Q: The target is futalosine hydrolase, with this sequence: MRPLLMVATPGEAQHLRGLGVSVRVSGIGAVNAALATADAVREERPDLVVSVGIGGAYPSSGLTFGDVAFSSEMIYATLGAMGGEGGQEFLDLAALGFELVDGLHNRLPAWDGAREWTRRAQGVLGEVNARAVLGPILTVDTVTGTASGADILERRFPGALVEGMEGSAVAHAARRLGVPALEIRSVSNPVGPRDRAAWRISEALTSLTVALQTVLRN

The starting design is a 69-residue minibinder: MKFEIKVENGKLVITPDDPGILEALEELAKLYDEEIEEKAKSEEEYEKGLEKAVEYMKKVAKVFERLNK

Co-folded model of the target and the binder:
Amino acid sequence: MRPLLMVATPGEAQHLRGLGVSVRVSGIGAVNAALATADAVREERPDLVVSVGIGGAYPSSGLTFGDVAFSSEMIYATLGAMGGEGGQEFLDLAALGFELVDGLHNRLPAWDGAREWTRRAQGVLGEVNARAVLGPILTVDTVTGTASGADILERRFPGALVEGMEGSAVAHAARRLGVPALEIRSVSNPVGPRDRAAWRISEALTSLTVALQTVLRN
Amino acid sequence: MKFEIKVENGKLVITPDDPGILEALEELAKLYDEEIEEKAKSEEEYEKGLEKAVEYMKKVAKVFERLNK
Repeated sequence: MRPLLMVATPGEAQHLRGLGVSVRVSGIGAVNAALATADAVREERPDLVVSVGIGGAYPSSGLTFGDVAFSSEMIYATLGAMGGEGGQEFLDLAALGFELVDGLHNRLPAWDGAREWTRRAQGVLGEVNARAVLGPILTVDTVTGTASGADILERRFPGALVEGMEGSAVAHAARRLGVPALEIRSVSNPVGPRDRAAWRISEALTSLTVALQTVLRN
Repeated sequence: MKFEIKVENGKLVITPDDPGILEALEELAKLYDEEIEEKAKSEEEYEKGLEKAVEYMKKVAKVFERLNK
């Protein structure tokens, strides 16, 4: 199997060297991620595309700093319409009658191997006091910055583990070109009020590297 | 594959013996050191943070050694 890793920033990419797989930097956000992924898939013809990075953990996930989320699905959390009285009801693409790709709407299923990779990563991450968990990962265009915003998204998307800004776009572009996708994110911060001083990016990137070393080298 | 992990001149240092994945570990250690330095409110907090980081990175290095036999 020939995986391709997509990562948003050069700062994240520089910690992913030595994995023996191709790593491409997309830039921040869904549009950059989709364009770069499509180019990279056409150029390299991988068997799997993996969106990787750090992210924020939703409170109900039980995840904390250095824990690693593996996607069961990637969800476009902000593609839809606000409707109803006062504009407070979120209508997703299925409710609006729009297809995104292959008859899918906001939710893009992850590569079938995600469960096995999660199990393997948990075996190793436990040695460094971290967990691997399989579940939904949200893609947002604006990082969630309030407790109420986090609560809204958790109600809309039960079981959401973490959020990032790229994963659904990576998966979308890969699927358009016939390649399965997975998203892996390590936790650098909780979702909610922005407190940059409490972020643990070094721990998150270390755990991400441990997880990737485990699943990619076999 | 062998690593030396220590505090040198008040900074976290990883000295790799093998250039393979060791570059990633070196860069993670540098990021870790910068993050501790940025957040510490005193020299004591910085030193305590470095001690914890050394212990943690030794665990990580042992895992990498096993995975890359």

How does it sit on the target?

A: All structures here are computed models, and the binding outcomes are predictions from them, not measurements. Two binder helices form the interface. On the first, Leu28 and Leu31 rest against target His15, Tyr32 lies against target Ser202, and Glu35 and Lys39 hydrogen-bond to the target's backbone. On the second, Val60 and Phe64 cover target Val210, while Arg66 forms a salt bridge with target Glu127.

Q: The first variant carries Y56I and K59W, on the second helix. Tyr56 rests on target Val128 and Thr206, while Lys59 only grazes target Glu127, Val128 and Asn129. Up, down, or flat: how does predicted binding move?

A: Up, and this becomes the incumbent, the design that later substitutions build on. Ile56 hardly reaches target Thr206, but Trp59 lies against target Val124, Val128, Val210 and Glu127, and hydrogen-bonds to that glutamate. Covering the valines with a large ring probably helps, though neither substitution is tested alone.

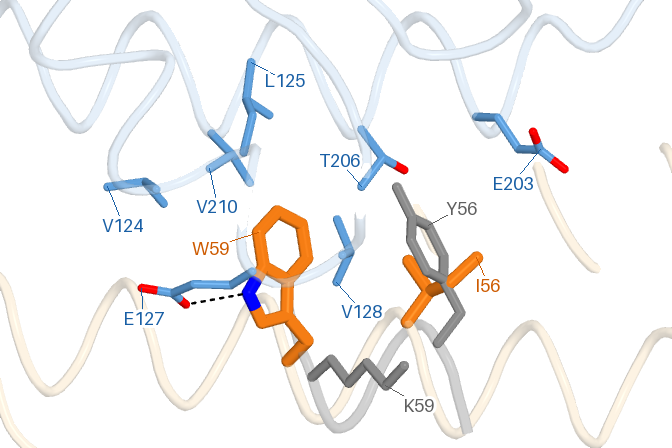
K59W and Y56I near target Val124, Glu127, Val128 and Thr206, with old side chains gray, new ones orange and target residues blue. Here and below, any dashes link polar atoms that lie close in one sampled model; the text goes by what most predictions agree on, which may be fewer bonds.

Q: Binder Lys39 hydrogen-bonds to the backbone of target Trp199, and binder Val63 touches target Val124. I wonder whether K39M with V63W makes a weaker binder.

A: Yes, a far weaker one by prediction, with no reliable placement on the target. Methionine cannot make lysine's hydrogen bond, and tryptophan may crowd the second helix's contact face. Either could be responsible.

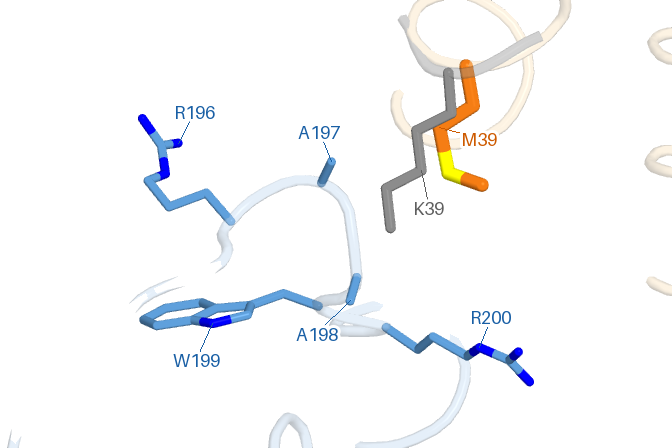
K39M laid onto the earlier design's pose, beside target Arg196 through Arg200.

Q: I'm deciding whether to order L28K with L31Y. Both leucines touch target His15 and Leu205 from the first helix. Does the variant bind better or worse than the incumbent?

A: Worse; predicted binding drops sharply, and no trustworthy complex emerges. A charge against target Leu205 could be costly, as could fitting a bulky tyrosine beside it.

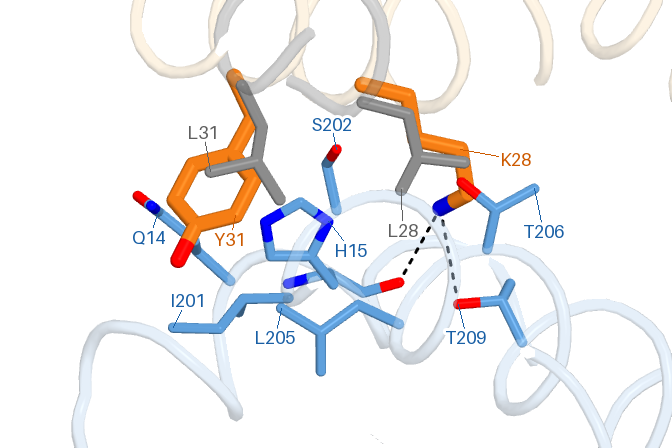
L28K and L31Y near target His15, Ser202, Leu205 and Thr206.

Q: Take I21L, Y32L, K39V and V63R. Ile21 touches target Gly18, Tyr32 hydrogen-bonds to target Thr206, and Lys39 and Val63 still meet target Trp199 and Val124. Does this variant outperform the incumbent?

A: No, it is predicted to underperform badly, and its position is uncertain. Lost hydrogen bonds or an arginine beside a target valine might matter, but the four substitutions cannot be separated.

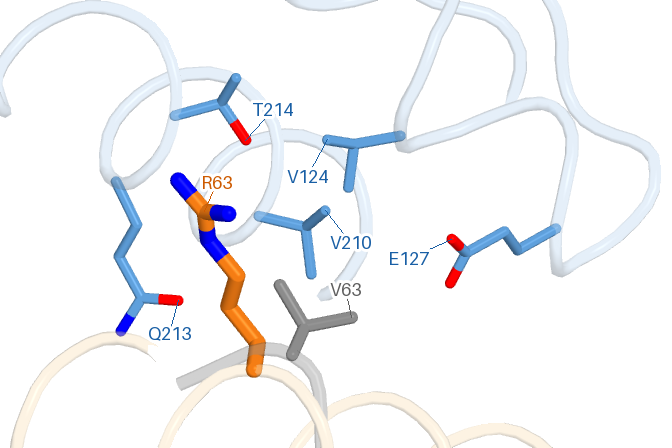
V63R near target Val124, Glu127, Val210 and Gln213.

Q: Now L31R, W59F, V60I and F64L. Leu31 touches target His15, Ile201, Ser202 and Leu205, while binder Trp59, Val60 and Phe64 gather around target Val210. Is binding up, down, or flat?

A: Far down in the prediction, without a dependable docked arrangement. Arginine may be too long or too charged for the leucine's site, and reshaping three second-helix residues together may spoil their fit.

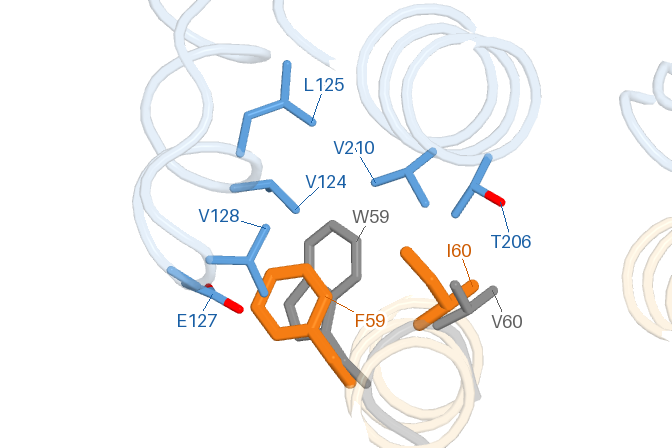
W59F and V60I laid onto the earlier design's pose, near target Val124, Val128, Thr206 and Val210.

Q: L31S with Y32F replaces that same leucine, along with the tyrosine that rests on target Ser202 and hydrogen-bonds to target Thr206. Does that weaken the binder?

A: Not weaker; it is predicted to be stronger, and both substitutions carry forward. Ser31 hydrogen-bonds to target Ser202 through side chain and backbone. Phe32 gives up the hydroxyl bond but stays against that target serine, adding a backbone hydrogen bond to it. Binder Leu28 also gains contact with target Thr209. A small polar side chain plausibly lets the helix settle closer here.

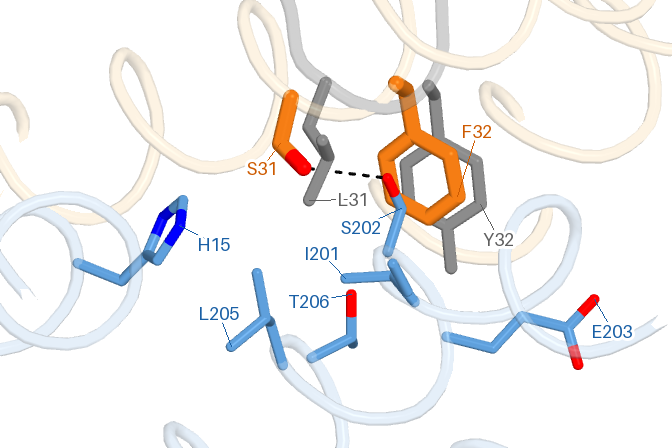
L31S and Y32F near target His15, Ser202, Glu203 and Thr206.

Q: Suppose I order E35M with R66M. Glu35 hydrogen-bonds to target Ser202 and the backbone of target Ile201 and Ser202, and Arg66 pairs with target Glu127. Should I expect better or worse binding?

A: Much worse; the model finds no convincing way to seat it. A carboxylate suits the exposed backbone NH groups at the start of a target helix. Methionine can replace neither that interaction nor the salt bridge, so both losses may count.

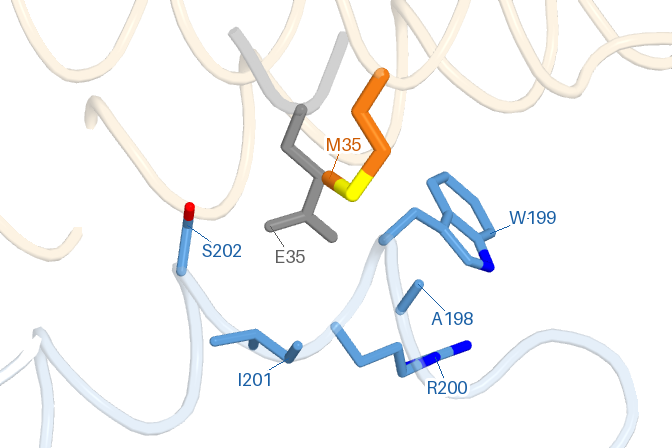
E35M beside target Arg200, Ile201 and Ser202.

Q: On the binder's second helix, Val63 touches target Val124 and Leu67 touches target Gln213. Does V63K with L67S outperform the incumbent?

A: No, it falls far short in predicted binding, and its placement is unresolved. Both substitutions trade nonpolar side chains for polar ones, which may loosen this end of the helix.

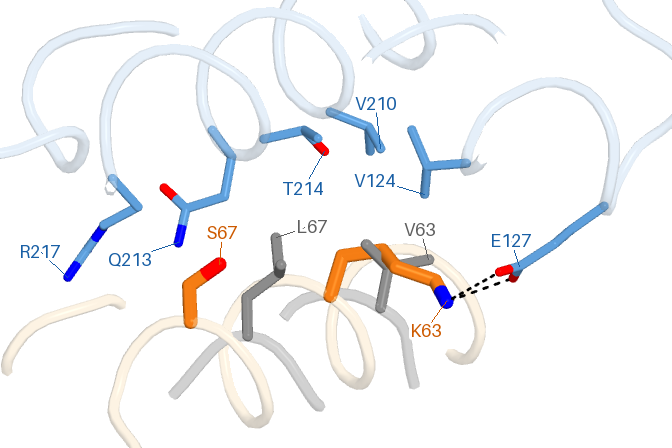
V63K and L67S near target Val124, Glu127, Gln213 and Arg217.

Q: Consider E27N, L28H, W59K and F64L. Glu27 touches target Gln14 and His15, and Leu28 touches target His15, Leu205, Thr206 and Thr209. Trp59 covers the target valines, and Phe64 meets target Val210 and Gln213. Up, down, or flat?

A: Up, by prediction, making this the incumbent. Asn27 hydrogen-bonds to the backbone of target Gln14. His28 keeps most of leucine's packing and adds hydrogen bonds to target His15 and Thr209. Leu64 fits against target Thr209, Val210 and Gln213, while Lys59 retains only target Val128. The new polar bonds may outweigh the loss of tryptophan's coverage, though no substitution earns the credit alone.

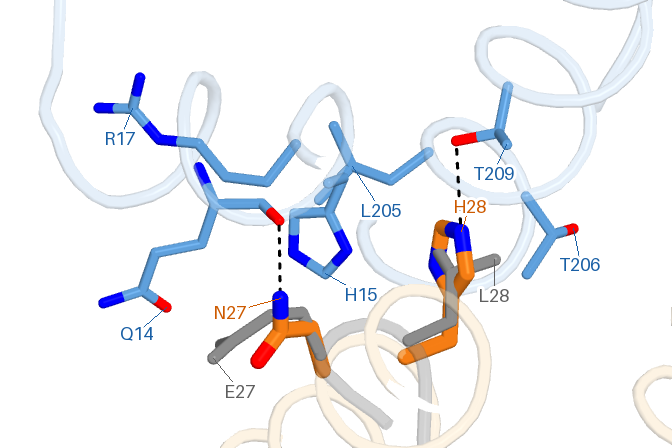
L28H and E27N near target Gln14, His15, Leu205 and Thr209.

Q: Binder Lys39 now rests on target Ala198, and Lys41, in a binder loop, makes no lasting contact. Would K39M with K41Q make a weaker binder?

A: Yes, it is predicted to be weaker. Met39 touches target Arg196 instead, and Gln41 makes no lasting contact either. Losing lysine's ability to bond to the target backbone may matter, but these contacts do not clearly explain the drop.

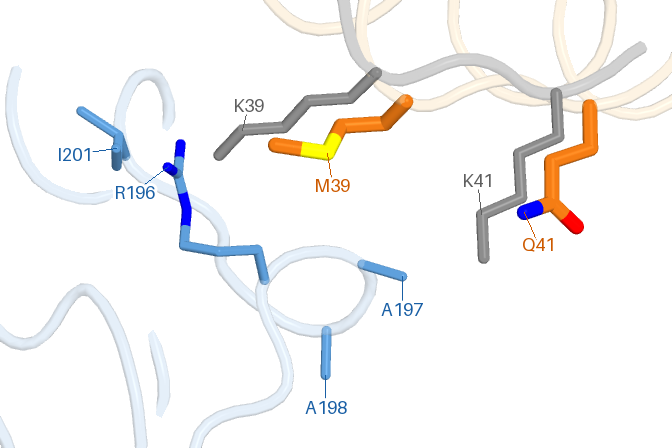
K39M and K41Q, with target Arg196, Ala197, Ala198 and Ile201.

Q: I'm weighing an order for H28Q with I56F. His28 hydrogen-bonds to target His15 and Thr209, and Ile56 touches target Glu203. Better or worse than the incumbent?

A: Worse; computed binding drops. Gln28 loses those hydrogen bonds and keeps only its contact with target Thr206. Phe56 reaches target Val128, Glu203 and Thr206, but binder Phe32 and Leu64 lose touch with target Thr206 and Thr209, respectively. The added ring apparently fails to repay what is lost, and may itself displace neighbours.

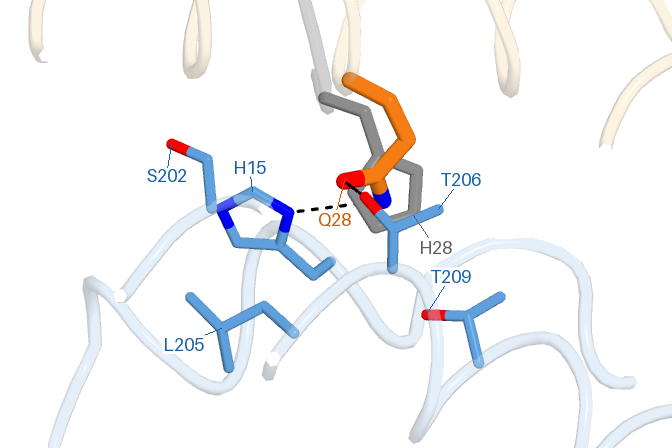
H28Q near target His15, Leu205, Thr206 and Thr209.

Q: With binder Lys39 on target Ala198 and binder Val63 now against target Glu127, does K39W with V63R outperform the incumbent?

A: No, it is expected to underperform by a wide margin, with no credible bound position. Arginine near a glutamate looks attractive, but either larger side chain may simply lack room.

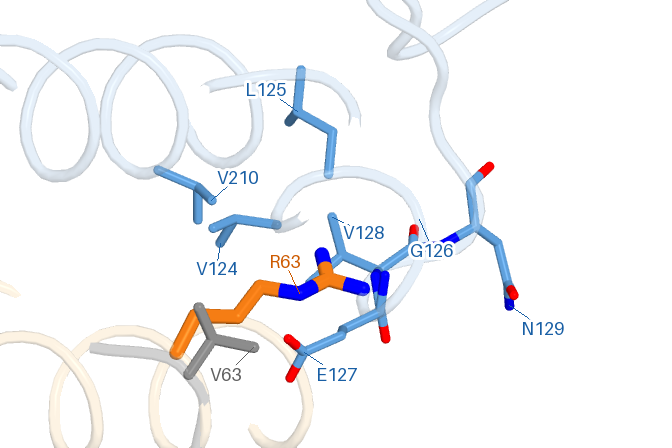
V63R laid onto the earlier design's pose, near target Val124, Glu127 and Val128.

Q: Then F32A with K41A. Phe32 lies against target Trp199, Ser202, Glu203 and Thr206, while Lys41 has no regular target partner. Does binding go up, go down, or stay flat?

A: Steeply down in the model, which cannot place the binder with confidence. Removing the ring is the likelier cause, given how much surface it covers, although the loop substitution could contribute.

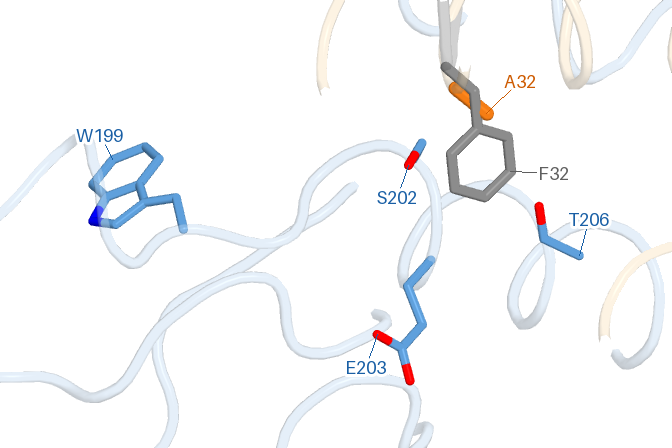
F32A beside target Trp199, Ser202, Glu203 and Thr206.

Q: F32W with V63A enlarges that same ring and trims the valine beside target Glu127. I wonder whether this binder is weaker.

A: Yes, much weaker by prediction, with no settled binding geometry. Tryptophan may overfill a site that accepts phenylalanine or tyrosine, or alanine may leave a gap under the second helix.

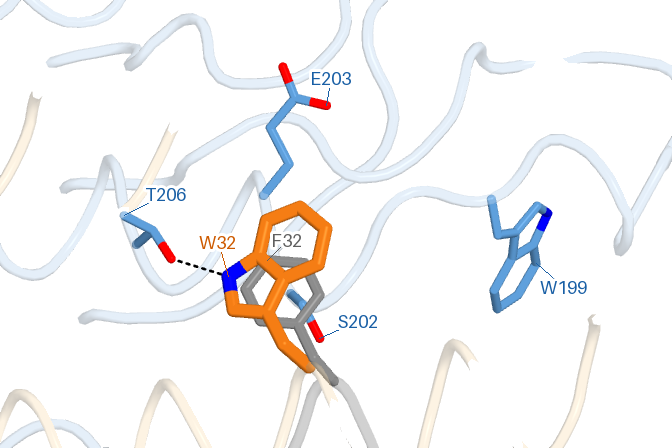
F32W beside target Trp199, Ser202, Glu203 and Thr206.

Q: Another candidate to order is N27D with E35L. Asn27 hydrogen-bonds to the backbone of target Gln14, and Glu35 to that of target Ile201 and Ser202. Does it bind better or worse?

A: Worse; predicted binding falls a long way, and the modelled complex is unreliable. Leucine cannot accept glutamate's hydrogen bonds, and aspartate lacks asparagine's donor group. This echoes the E35M variant, though neither isolates position 35.

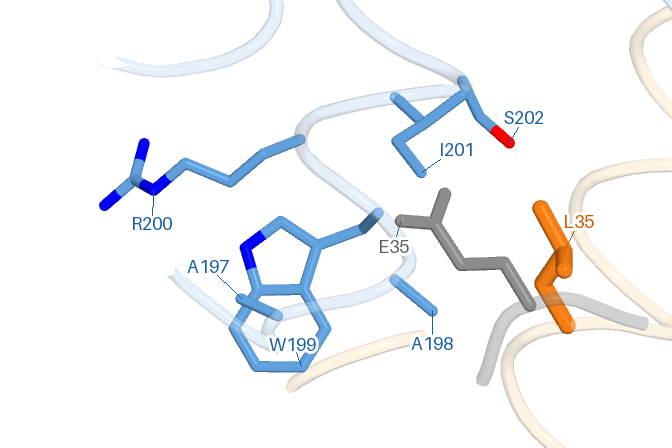
E35L near target Trp199, Arg200, Ile201 and Ser202.

Q: Pro16, on the binder's second strand, has no persistent target contact, and Ala24, on its first helix, just brushes target Arg17. Does P16A with A24T outperform the incumbent?

A: Yes, it is predicted to outperform by a wide margin, and both substitutions stay. Ala16 still has no persistent contact, and Thr24 only skims target Arg17 and Thr209. The contacts do not explain the gain; an effect on the binder's own fold is one possibility.

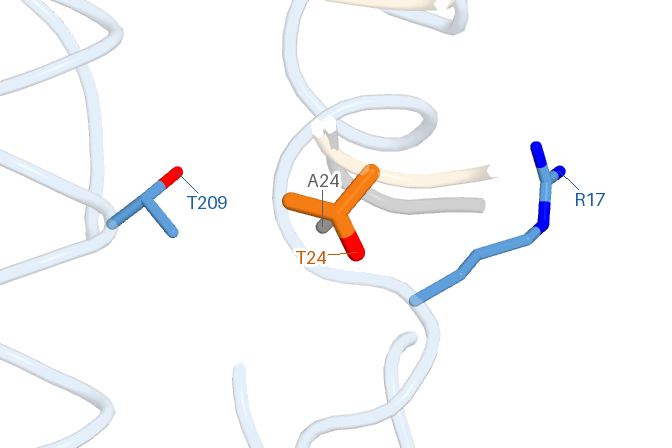
A24T near target Arg17 and Thr209.

Q: Which design is best overall?

A: That variant, with this sequence: MKFEIKVENGKLVITADDPGILETLENHAKSFDEEIEEKAKSEEEYEKGLEKAVEIMKKVAKVLERLNK

It carries P16A, A24T, E27N, L28H, L31S, Y32F, Y56I and F64L, with position 59 back to lysine. It is predicted to bind far better than the starting design, through a confidently modelled interface.

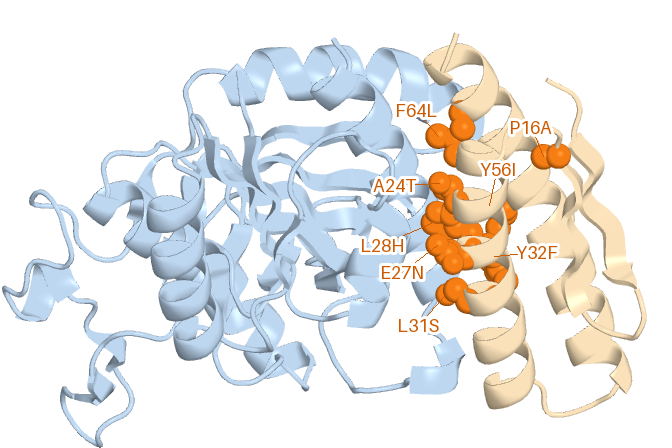
The whole final complex, with the target pale blue, the binder pale orange and side chains that differ from the start as orange spheres.

Q: What does this target want from a binder?

A: On the binder's first helix, the predictions favor hydrogen bonding combined with close packing: Asn27 for the backbone of target Gln14, His28 for target His15 and Thr209, and small Ser31 and aromatic Phe32 around target Ser202. Binder Glu35 and Lys39 supply charged groups that bond to the target backbone between Ala197 and Ser202.

On the second helix, they favor moderate nonpolar side chains at 56, 60, 63, 64 and 67, with Val60 and Leu64 covering target Val210. Binder Arg66 pairs with target Glu127, and binder Asn68 hydrogen-bonds to target Gln213 and Arg217. Tryptophan at binder position 59 is dispensable.

Because substitutions always come in groups, the cautions are inferences. The predictions disfavor binder variants that make Glu35 or Lys39 nonpolar, put lysine or glutamine at 28, put tyrosine or arginine at 31, remove or enlarge the ring system at 32, or swap Val63 for something charged, bulky or smaller.